Engineer: The target is a peptidase inhibitor I78 family protein from Stenotrophomonas.

Target sequence: MTACATPPPGNGNTPPLAAPAEAGDYNCEKADLSEYKGQQSSPELLEQARRKANARHVRVVKPGMAVTMDYRIDRLTVMLDESGRIDSISCG

Starting minibinder: SKRLIRRIRKALELYLSDGNVDIIIEGLESLYEEGEISKEEAYERLKRWISIFEELSDKERDELFERIKKIFEEDN

Modelled complex:
Amino acid sequence: MTACATPPPGNGNTPPLAAPAEAGDYNCEKADLSEYKGQQSSPELLEQARRKANARHVRVVKPGMAVTMDYRIDRLTVMLDESGRIDSISCG
Amino acid sequence: SKRLIRRIRKALELYLSDGNVDIIIEGLESLYEEGEISKEEAYERLKRWISIFEELSDKERDELFERIKKIFEEDN
């Protein structure tokens, strides 16, 4: 029996080696996260959003906080308004 | 207690960004001081939130978890 996991049957623009990590596939996807906008933030709610977006981590940014300009494909970034409600939520 | 929360915040600030510290502390305040969760459950919940909200090395994570464990143990 030939056990060949052929590297790229579905070759795209991105090399397959940049694809999933071994154990988990934490590439934050452009999931529909619109349901979260306007909701009061909480660790449980953001944990749920993380799972829906297939993110590994969540970064929470409040008004006035410094924000690095780095981009992470495994991170969900959540911007809060002054009331602590979710103003925007996206991969990065 | 408020002292417990302050000590936990200070420990988190050594490892986590300000926004992540705030969201975790707000969650803890909602659960613990309102009487919804035991200290043991609060500790387990904190460990899970820390793993989600901050990328830490195994060493950093273990150090932080031990600091928090001691804080819960020393709280009267």
């Amino acid at each position: 029996m030939t056990a060949c996991a052929t590297p790229p049957p579905g070759n795209g623009n991105t090399p397959p080696l940049a694809a999933p990590a071994e154990a988990g596939d934490y590439n934050c996807e452009k999931a529909d996260l619109s349901e979260y906008k306007g909701q009061q933030s909480s660790p449980e709610l953001l944990e749920q959003a993380r799972r829906k977006a297939n993110a590994r981590h969540v970064r929470v940014v409040k008004p006035g906080m410094a924000v690095t300009m780095d981009y992470r494909i495994d991170r969900l970034t959540v911007m809060l308004d002054e009331s602590g409600r979710i103003d925007s939520i996206s991969c990065g | 207690s408020k002292r417990l929360i302050r000590r936990i915040r200070k420990a988190l600030e050594l490892y986590l960004s300000d926004g992540n510290v705030d969201i975790i502390i707000e969650g803890l305040e909602s659960l613990y001081e309102e009487g919804e969760i035991s200290k043991e459950e609060a500790y387990e919940r904190l460990k899970r939130w820390i793993s989600i909200f901050e990328e830490l090395s195994d060493k950093e994570r273990d150090e932080l978890f031990e600091r928090i464990k001691k804080i819960f143990e020393e709280d009267n």

All structures and binding outcomes here are computed predictions, and none has been measured.

Do I52F, F53M, K70R and D75N together hurt the binder's binding?

Analyst: No, they are predicted to help, and this becomes the best design so far. On binder helix 3, F52 keeps isoleucine's contacts with target E47, R50 and V58, including a backbone hydrogen bond to V58, and also reaches P43 and L46. Loop residue M53 only grazes the hydrophobic patch that F53 covered, so the ring seems to take over that job from position 52. Positions 70 and 75 make no lasting target contact. This variant alone cannot assign credit.

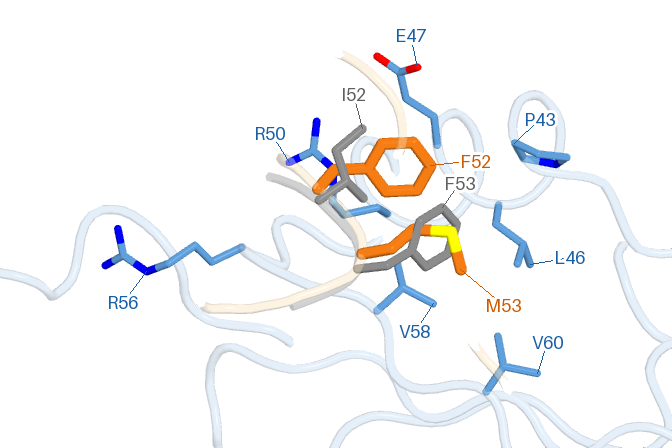
I52F and F53M near target P43, L46, E47, R50, V58 and V60, with old side chains gray, new ones orange and target residues blue. In every panel, a dashed line is a polar contact in that particular model; the text follows the consensus of the predictions, so the two can differ.

Engineer: Do N20W, I23D and E55L leave binding unchanged?

Analyst: No, predicted binding drops sharply, with no reliable placement of the binder. On helix 2, N20 had hydrogen-bonded to the backbone of target V58 and V60, while I23 lay against P43, L46 and V60. Binder E55 had a salt bridge with target R72. Putting a charge against hydrophobic residues is a plausible culprit, as is tryptophan's bulk.

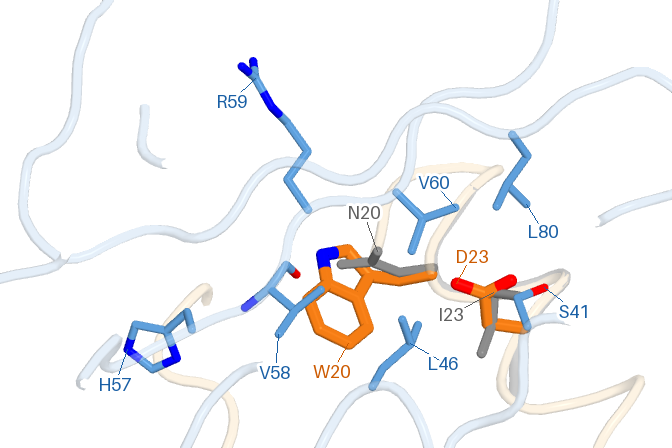
I23D and N20W laid onto the earlier design's pose, near target L46, V58 and V60.

Engineer: Is binding impaired by F52V, E54V and E55A?

Analyst: Yes, severely, in the prediction. Binder V52 retains the backbone bond and touches target E47, but loses P43, L46 and R50. In the binder's loop, V54 gains a backbone hydrogen bond to target H57, and A55 stays against H57 without the R72 salt bridge. The lost hydrophobic coverage probably matters most.

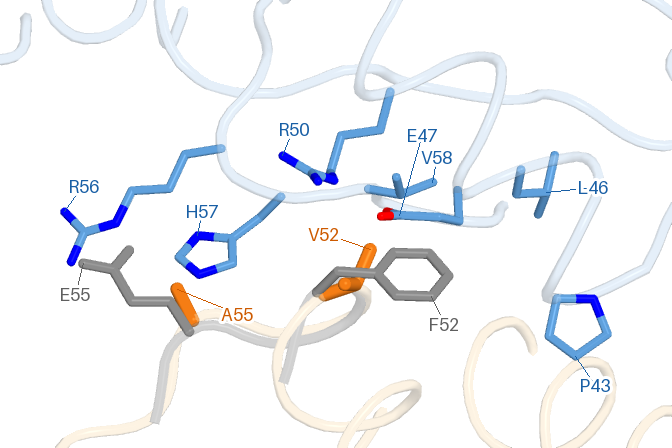
F52V and E55A near target P43, L46, E47, R50 and H57.

Engineer: In the model, does M53R tighten or loosen the complex?

Analyst: It loosens it greatly, leaving no dependable pose. Binder M53 only brushes target L46, V58 and V60, but these are nonpolar neighbors that would likely accommodate a long, charged arginine poorly.

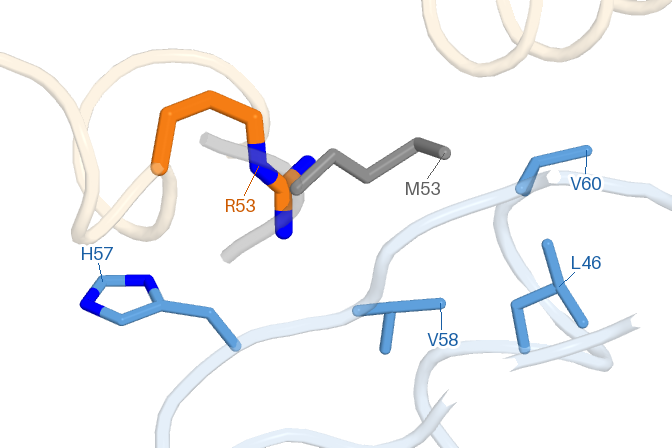
M53R laid onto the earlier design's pose, near target L46, V58 and V60.

Engineer: Suppose D22E is introduced. What happens to binding?

Analyst: Predicted binding decreases. D22, on binder helix 2, forms a salt bridge with target K62. Glutamate still touches that lysine but loses the bridge, and binder W49 loses contact with target E44. The extra methylene apparently misplaces the charge.

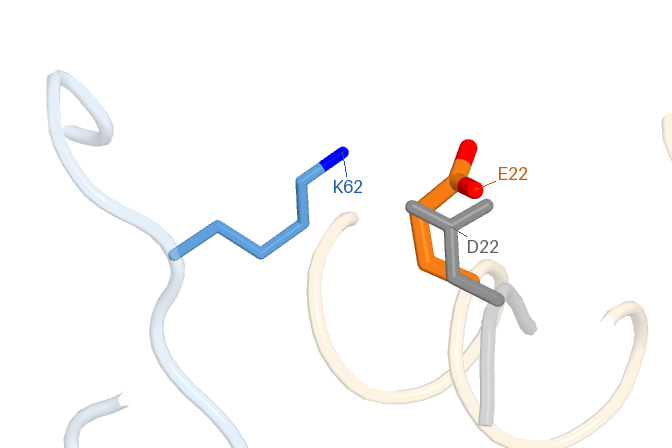
D22E beside target K62.

Engineer: Does G27L improve binding?

Analyst: No, it makes predicted binding much worse, and the binder has no trustworthy position. G27, on helix 2, just skims target P43. Having no side chain probably lets the helix approach closely, and leucine would take up that clearance.

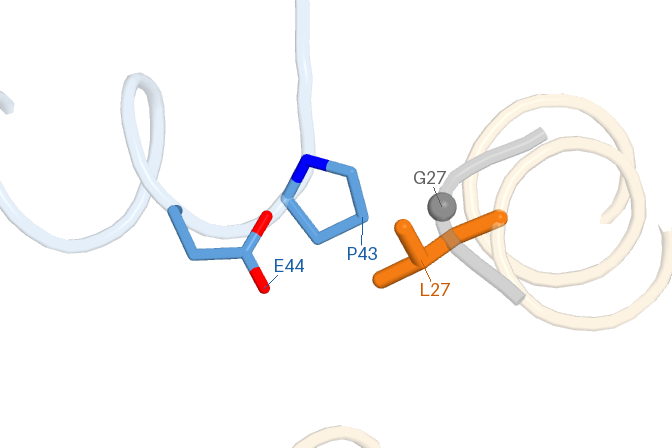
G27L near target P43 and E44.

Engineer: Does I23L hurt binding?

Analyst: Yes, it is predicted to. Binder L23 keeps target P43, L46 and V60 and adds S41 and S42, so the contacts do not explain the decline. Touching more residues need not mean fitting better.

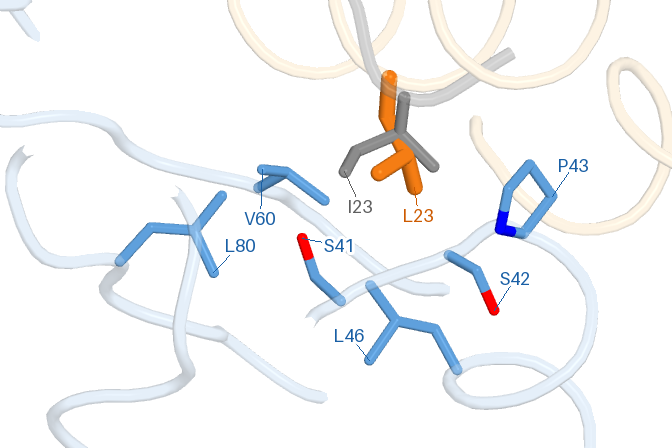
I23L among target S41, S42, P43, L46 and V60.

Engineer: Do G19K, N20T, R45H and F52L leave binding unchanged?

Analyst: No, computed binding falls steeply, and no convincing complex forms. The substitutions add bulk where binder G19 skirted target V60, K62 and M65, replace the hydrogen-bonding N20, remove the arginine paired with target E44, and take away the F52 ring. Their effects cannot be separated.

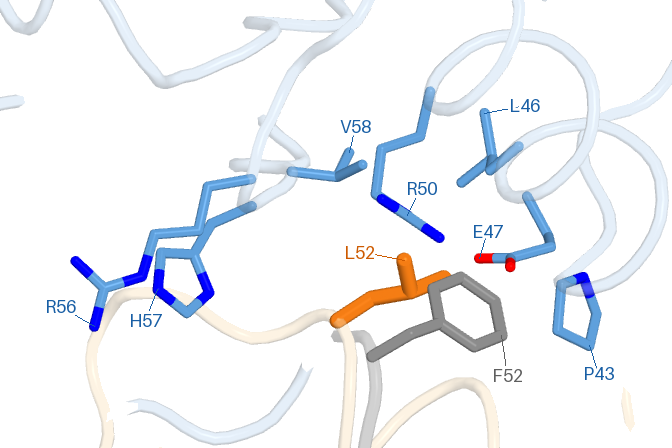
F52L near target P43, L46, E47, R50 and V58.

Engineer: Is binding impaired by D18P, N20G and I23L?

Analyst: No, it is predicted to be about preserved, though the best design so far stays. Binder P18 lightly meets target K62 and M65, where aspartate had no stable contact. G20 gives up asparagine's hydrogen bonds, and L23 gains target S41 and S42 but loses V60. Since I23L alone hurts, the other substitutions seem to compensate, which suggests those hydrogen bonds are dispensable.

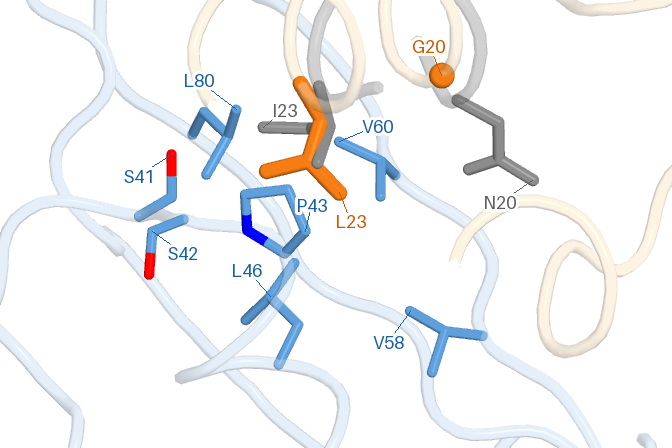
I23L and N20G near target S41, S42, P43, L46, V58 and V60.

Engineer: Do G19A, N20Q, M53A and E54I tighten or loosen the modelled complex?

Analyst: They loosen it badly, and its arrangement becomes uncertain. Binder positions 19 and 20 both grow beside target V60, position 53 shrinks beside the hydrophobic patch, and position 54 turns nonpolar near H57. Crowding along helix 2 is possible, but unproven.

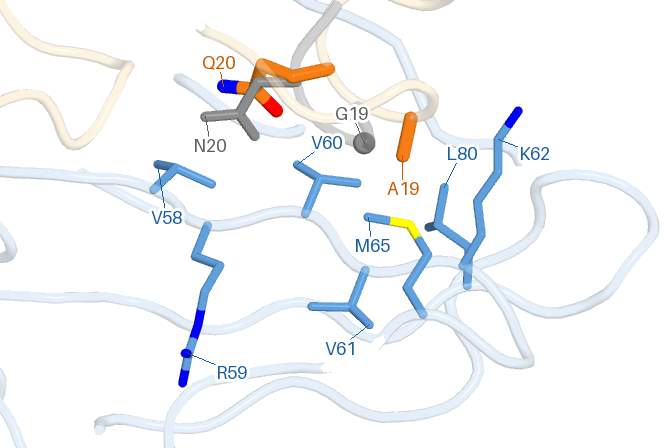
N20Q and G19A near target V58, V60, K62 and M65.

Engineer: What happens to binding with F52I alone?

Analyst: It decreases in the prediction. Binder I52 keeps target E47, R50 and the backbone bond, but no longer rests against P43, L46 or V58. Binder N20 also loses its bond to V58, and W49 its contact with E44. This reversal isolates phenylalanine's value with M53 alongside, probably its reach across the patch.

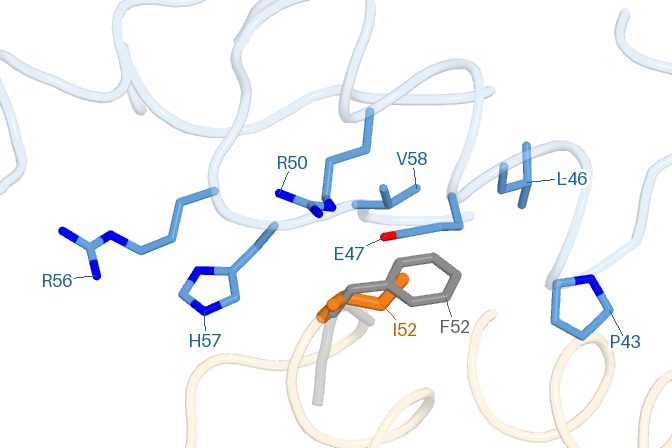
F52I near target P43, L46, E47, R50 and V58.

Engineer: Do G19A, S51A and M53E improve binding?

Analyst: No, the prediction is far worse, without a credible docking position. Binder S51 had only slight contact with target H57. A charge at position 53, facing target L46, V58 and V60, looks more suspect, although G19A may contribute too.

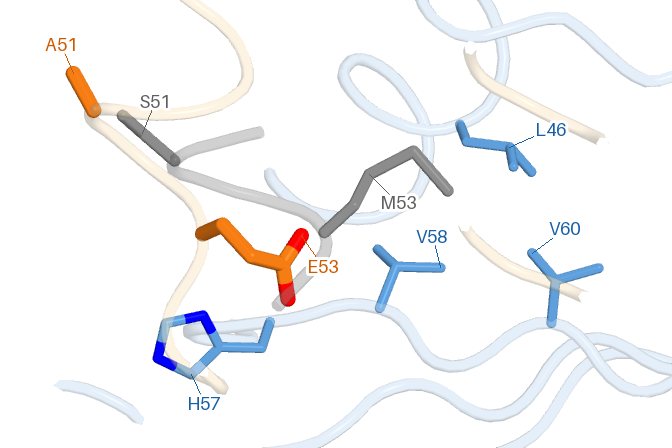
M53E and S51A laid onto the earlier design's pose, near target L46, H57, V58 and V60.

Engineer: Do D18E, M53I and E54M hurt binding?

Analyst: Yes, predicted binding suffers heavily. Binder E18 grazes target M65, M54 stays lightly against H57, and I53 shifts to P43. Binder F52 loses L46 and V58, and its backbone bond moves from V58 to R50. Branched isoleucine may displace its neighbor, so being hydrophobic may not suffice at position 53.

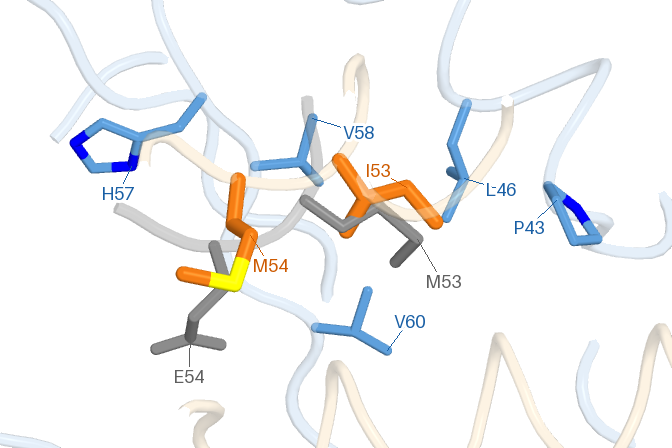
M53I and E54M near target P43, L46, H57, V58 and V60.

Engineer: Do G19N, D22N, F52L and E55Y leave binding unchanged?

Analyst: No, it is predicted to go far down, with no well-defined complex. The binder loses the charges that paired with target K62 and R72, along with the F52 ring, and gains a side chain at position 19. Any of these could contribute.

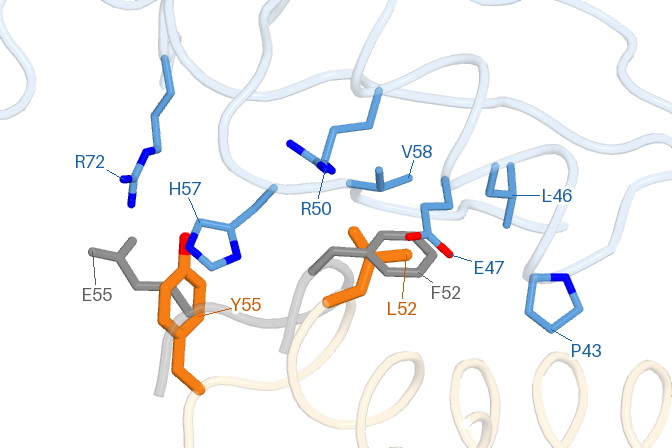
F52L and E55Y near target P43, L46, R50, H57, V58 and R72.

Engineer: Is binding impaired by D18S, I23V and E55P?

Analyst: Not at all; predicted binding is enhanced, and all three carry forward into the best design so far. Binder S18 now brushes target K62 and M65. V23 keeps P43, L46 and V60 and adds S42. P55 remains against H57 without the R72 salt bridge, so that bridge is not essential. Valine may fit more neatly and proline may stiffen the loop, but neither is tested alone.

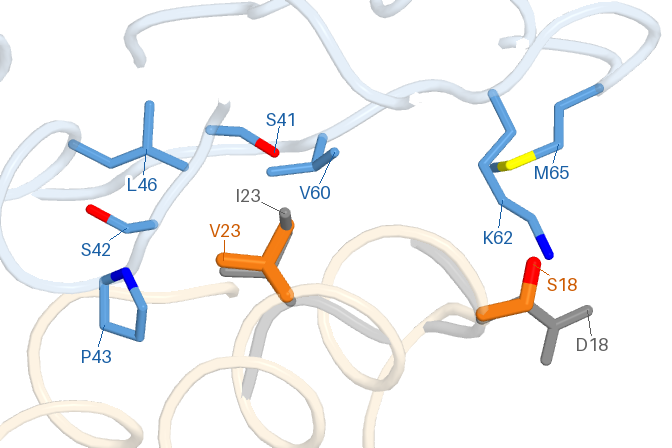
I23V and D18S near target S42, P43, L46, V60, K62 and M65.

Engineer: Does M53E on its own tighten or loosen the modelled complex?

Analyst: It loosens it substantially. Methionine lightly touched target L46 and V58, whereas glutamate skims H57, V58 and V60, and binder F52 comes away from P43, L46 and V58. Together with M53R, this suggests that either charge here disrupts the hydrophobic center.

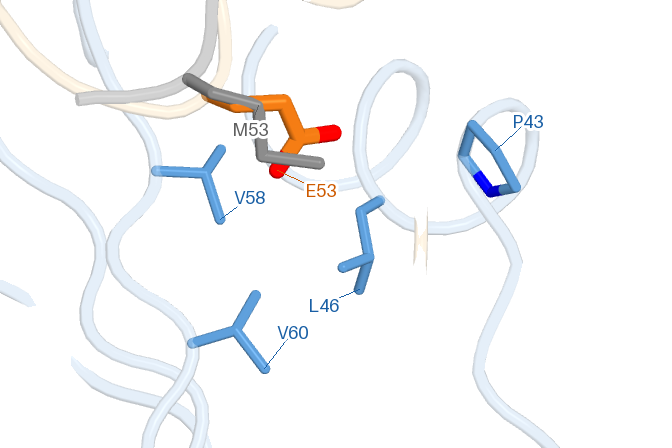
M53E near target P43, L46, V58 and V60.

Engineer: What happens to binding if E54T goes in?

Analyst: Predicted binding stays about the same, and the substitution is not kept. Binder E54 only grazes target H57, and threonine adds a faint contact with V58. This loop side chain seems peripheral.

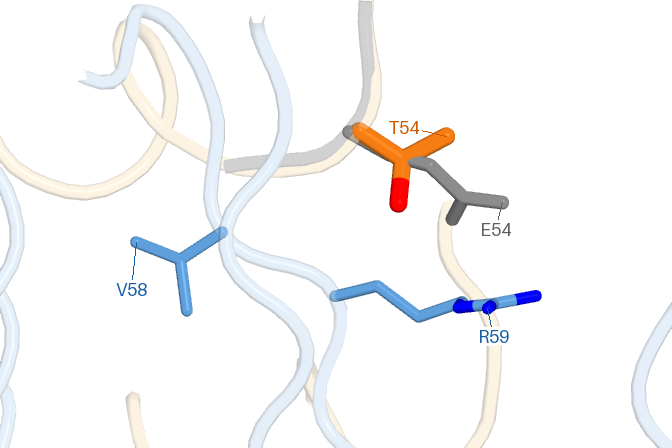
E54T near target V58 and R59.

Engineer: Does N20V improve binding?

Analyst: Yes, it is predicted to, and it joins the best design so far. Binder V20 gives up the hydrogen bonds to the backbone of target V58 and V60 but stays against V60, while binder R48 gains a salt bridge with target E44. A compact nonpolar group may suit this spot because it costs less to strip of water than an amide.

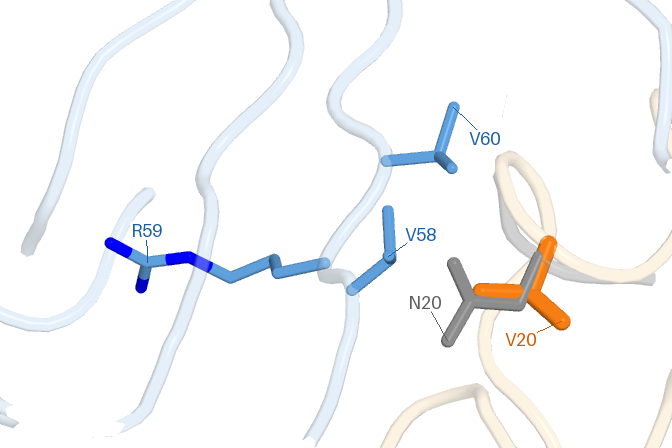
N20V beside target V58, R59 and V60.

Engineer: Do V20A, D22K, V23A and F52L hurt binding?

Analyst: Yes, predicted binding is weaker. Binder A20 only skims target V60, A23 loses S42, P43 and L46, and L52 loses P43. Binder K22 touches target K62 and L80, but a like charge replaces the salt bridge, and the R48 bridge to target E44 also goes. New contacts, including binder S17 with target M65 and binder M53 with target V60, evidently do not compensate.

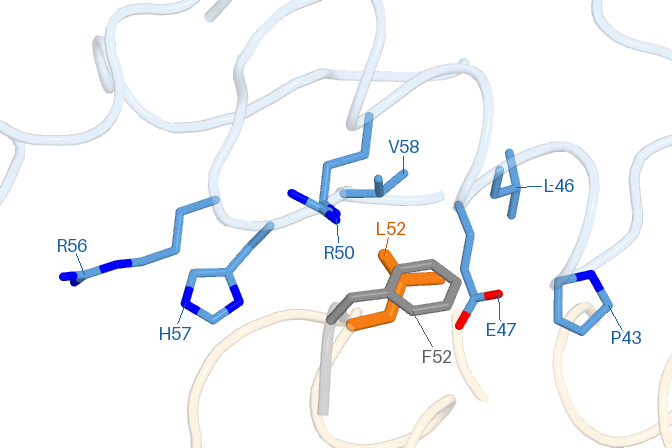
F52L near target P43, L46, E47, R50 and V58.

Engineer: Which design is best overall?

Analyst: The one carrying D18S, N20V, I23V, I52F, F53M, E55P, K70R and D75N. It is predicted to bind far better than the start, with a confidently modelled interface.

Final sequence: SKRLIRRIRKALELYLSSGVVDVIIEGLESLYEEGEISKEEAYERLKRWISFMEPLSDKERDELFERIKRIFEENN

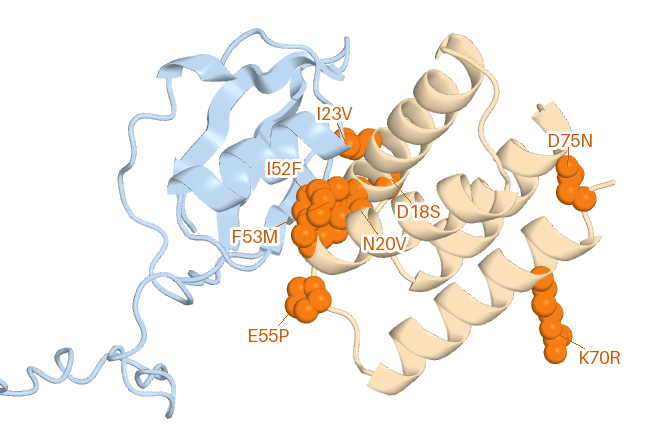
The whole final complex, with the target pale blue, the binder pale orange and side chains that differ from the start as orange spheres.

Engineer: What does this target want from a binder?

Analyst: The predictions favor well-fitted nonpolar coverage of target P43, L46, V58 and V60. Binder position 52 does best with phenylalanine, which also reaches target E47 and R50 while its backbone bonds to V58. Compact valines suit positions 20 and 23, and flexible, uncharged methionine suits 53. Around this center, binder D22 pairs with target K62, R45 and R48 pair with target E44, W49 meets target P43 and E44, and P55 rests against target H57.

The predictions disfavor charge at binder position 53, smaller side chains at 52, bulk at 27 and lengthening D22. Keeping position 23 nonpolar and 19 as glycine also looks prudent, though that evidence comes only from combined substitutions.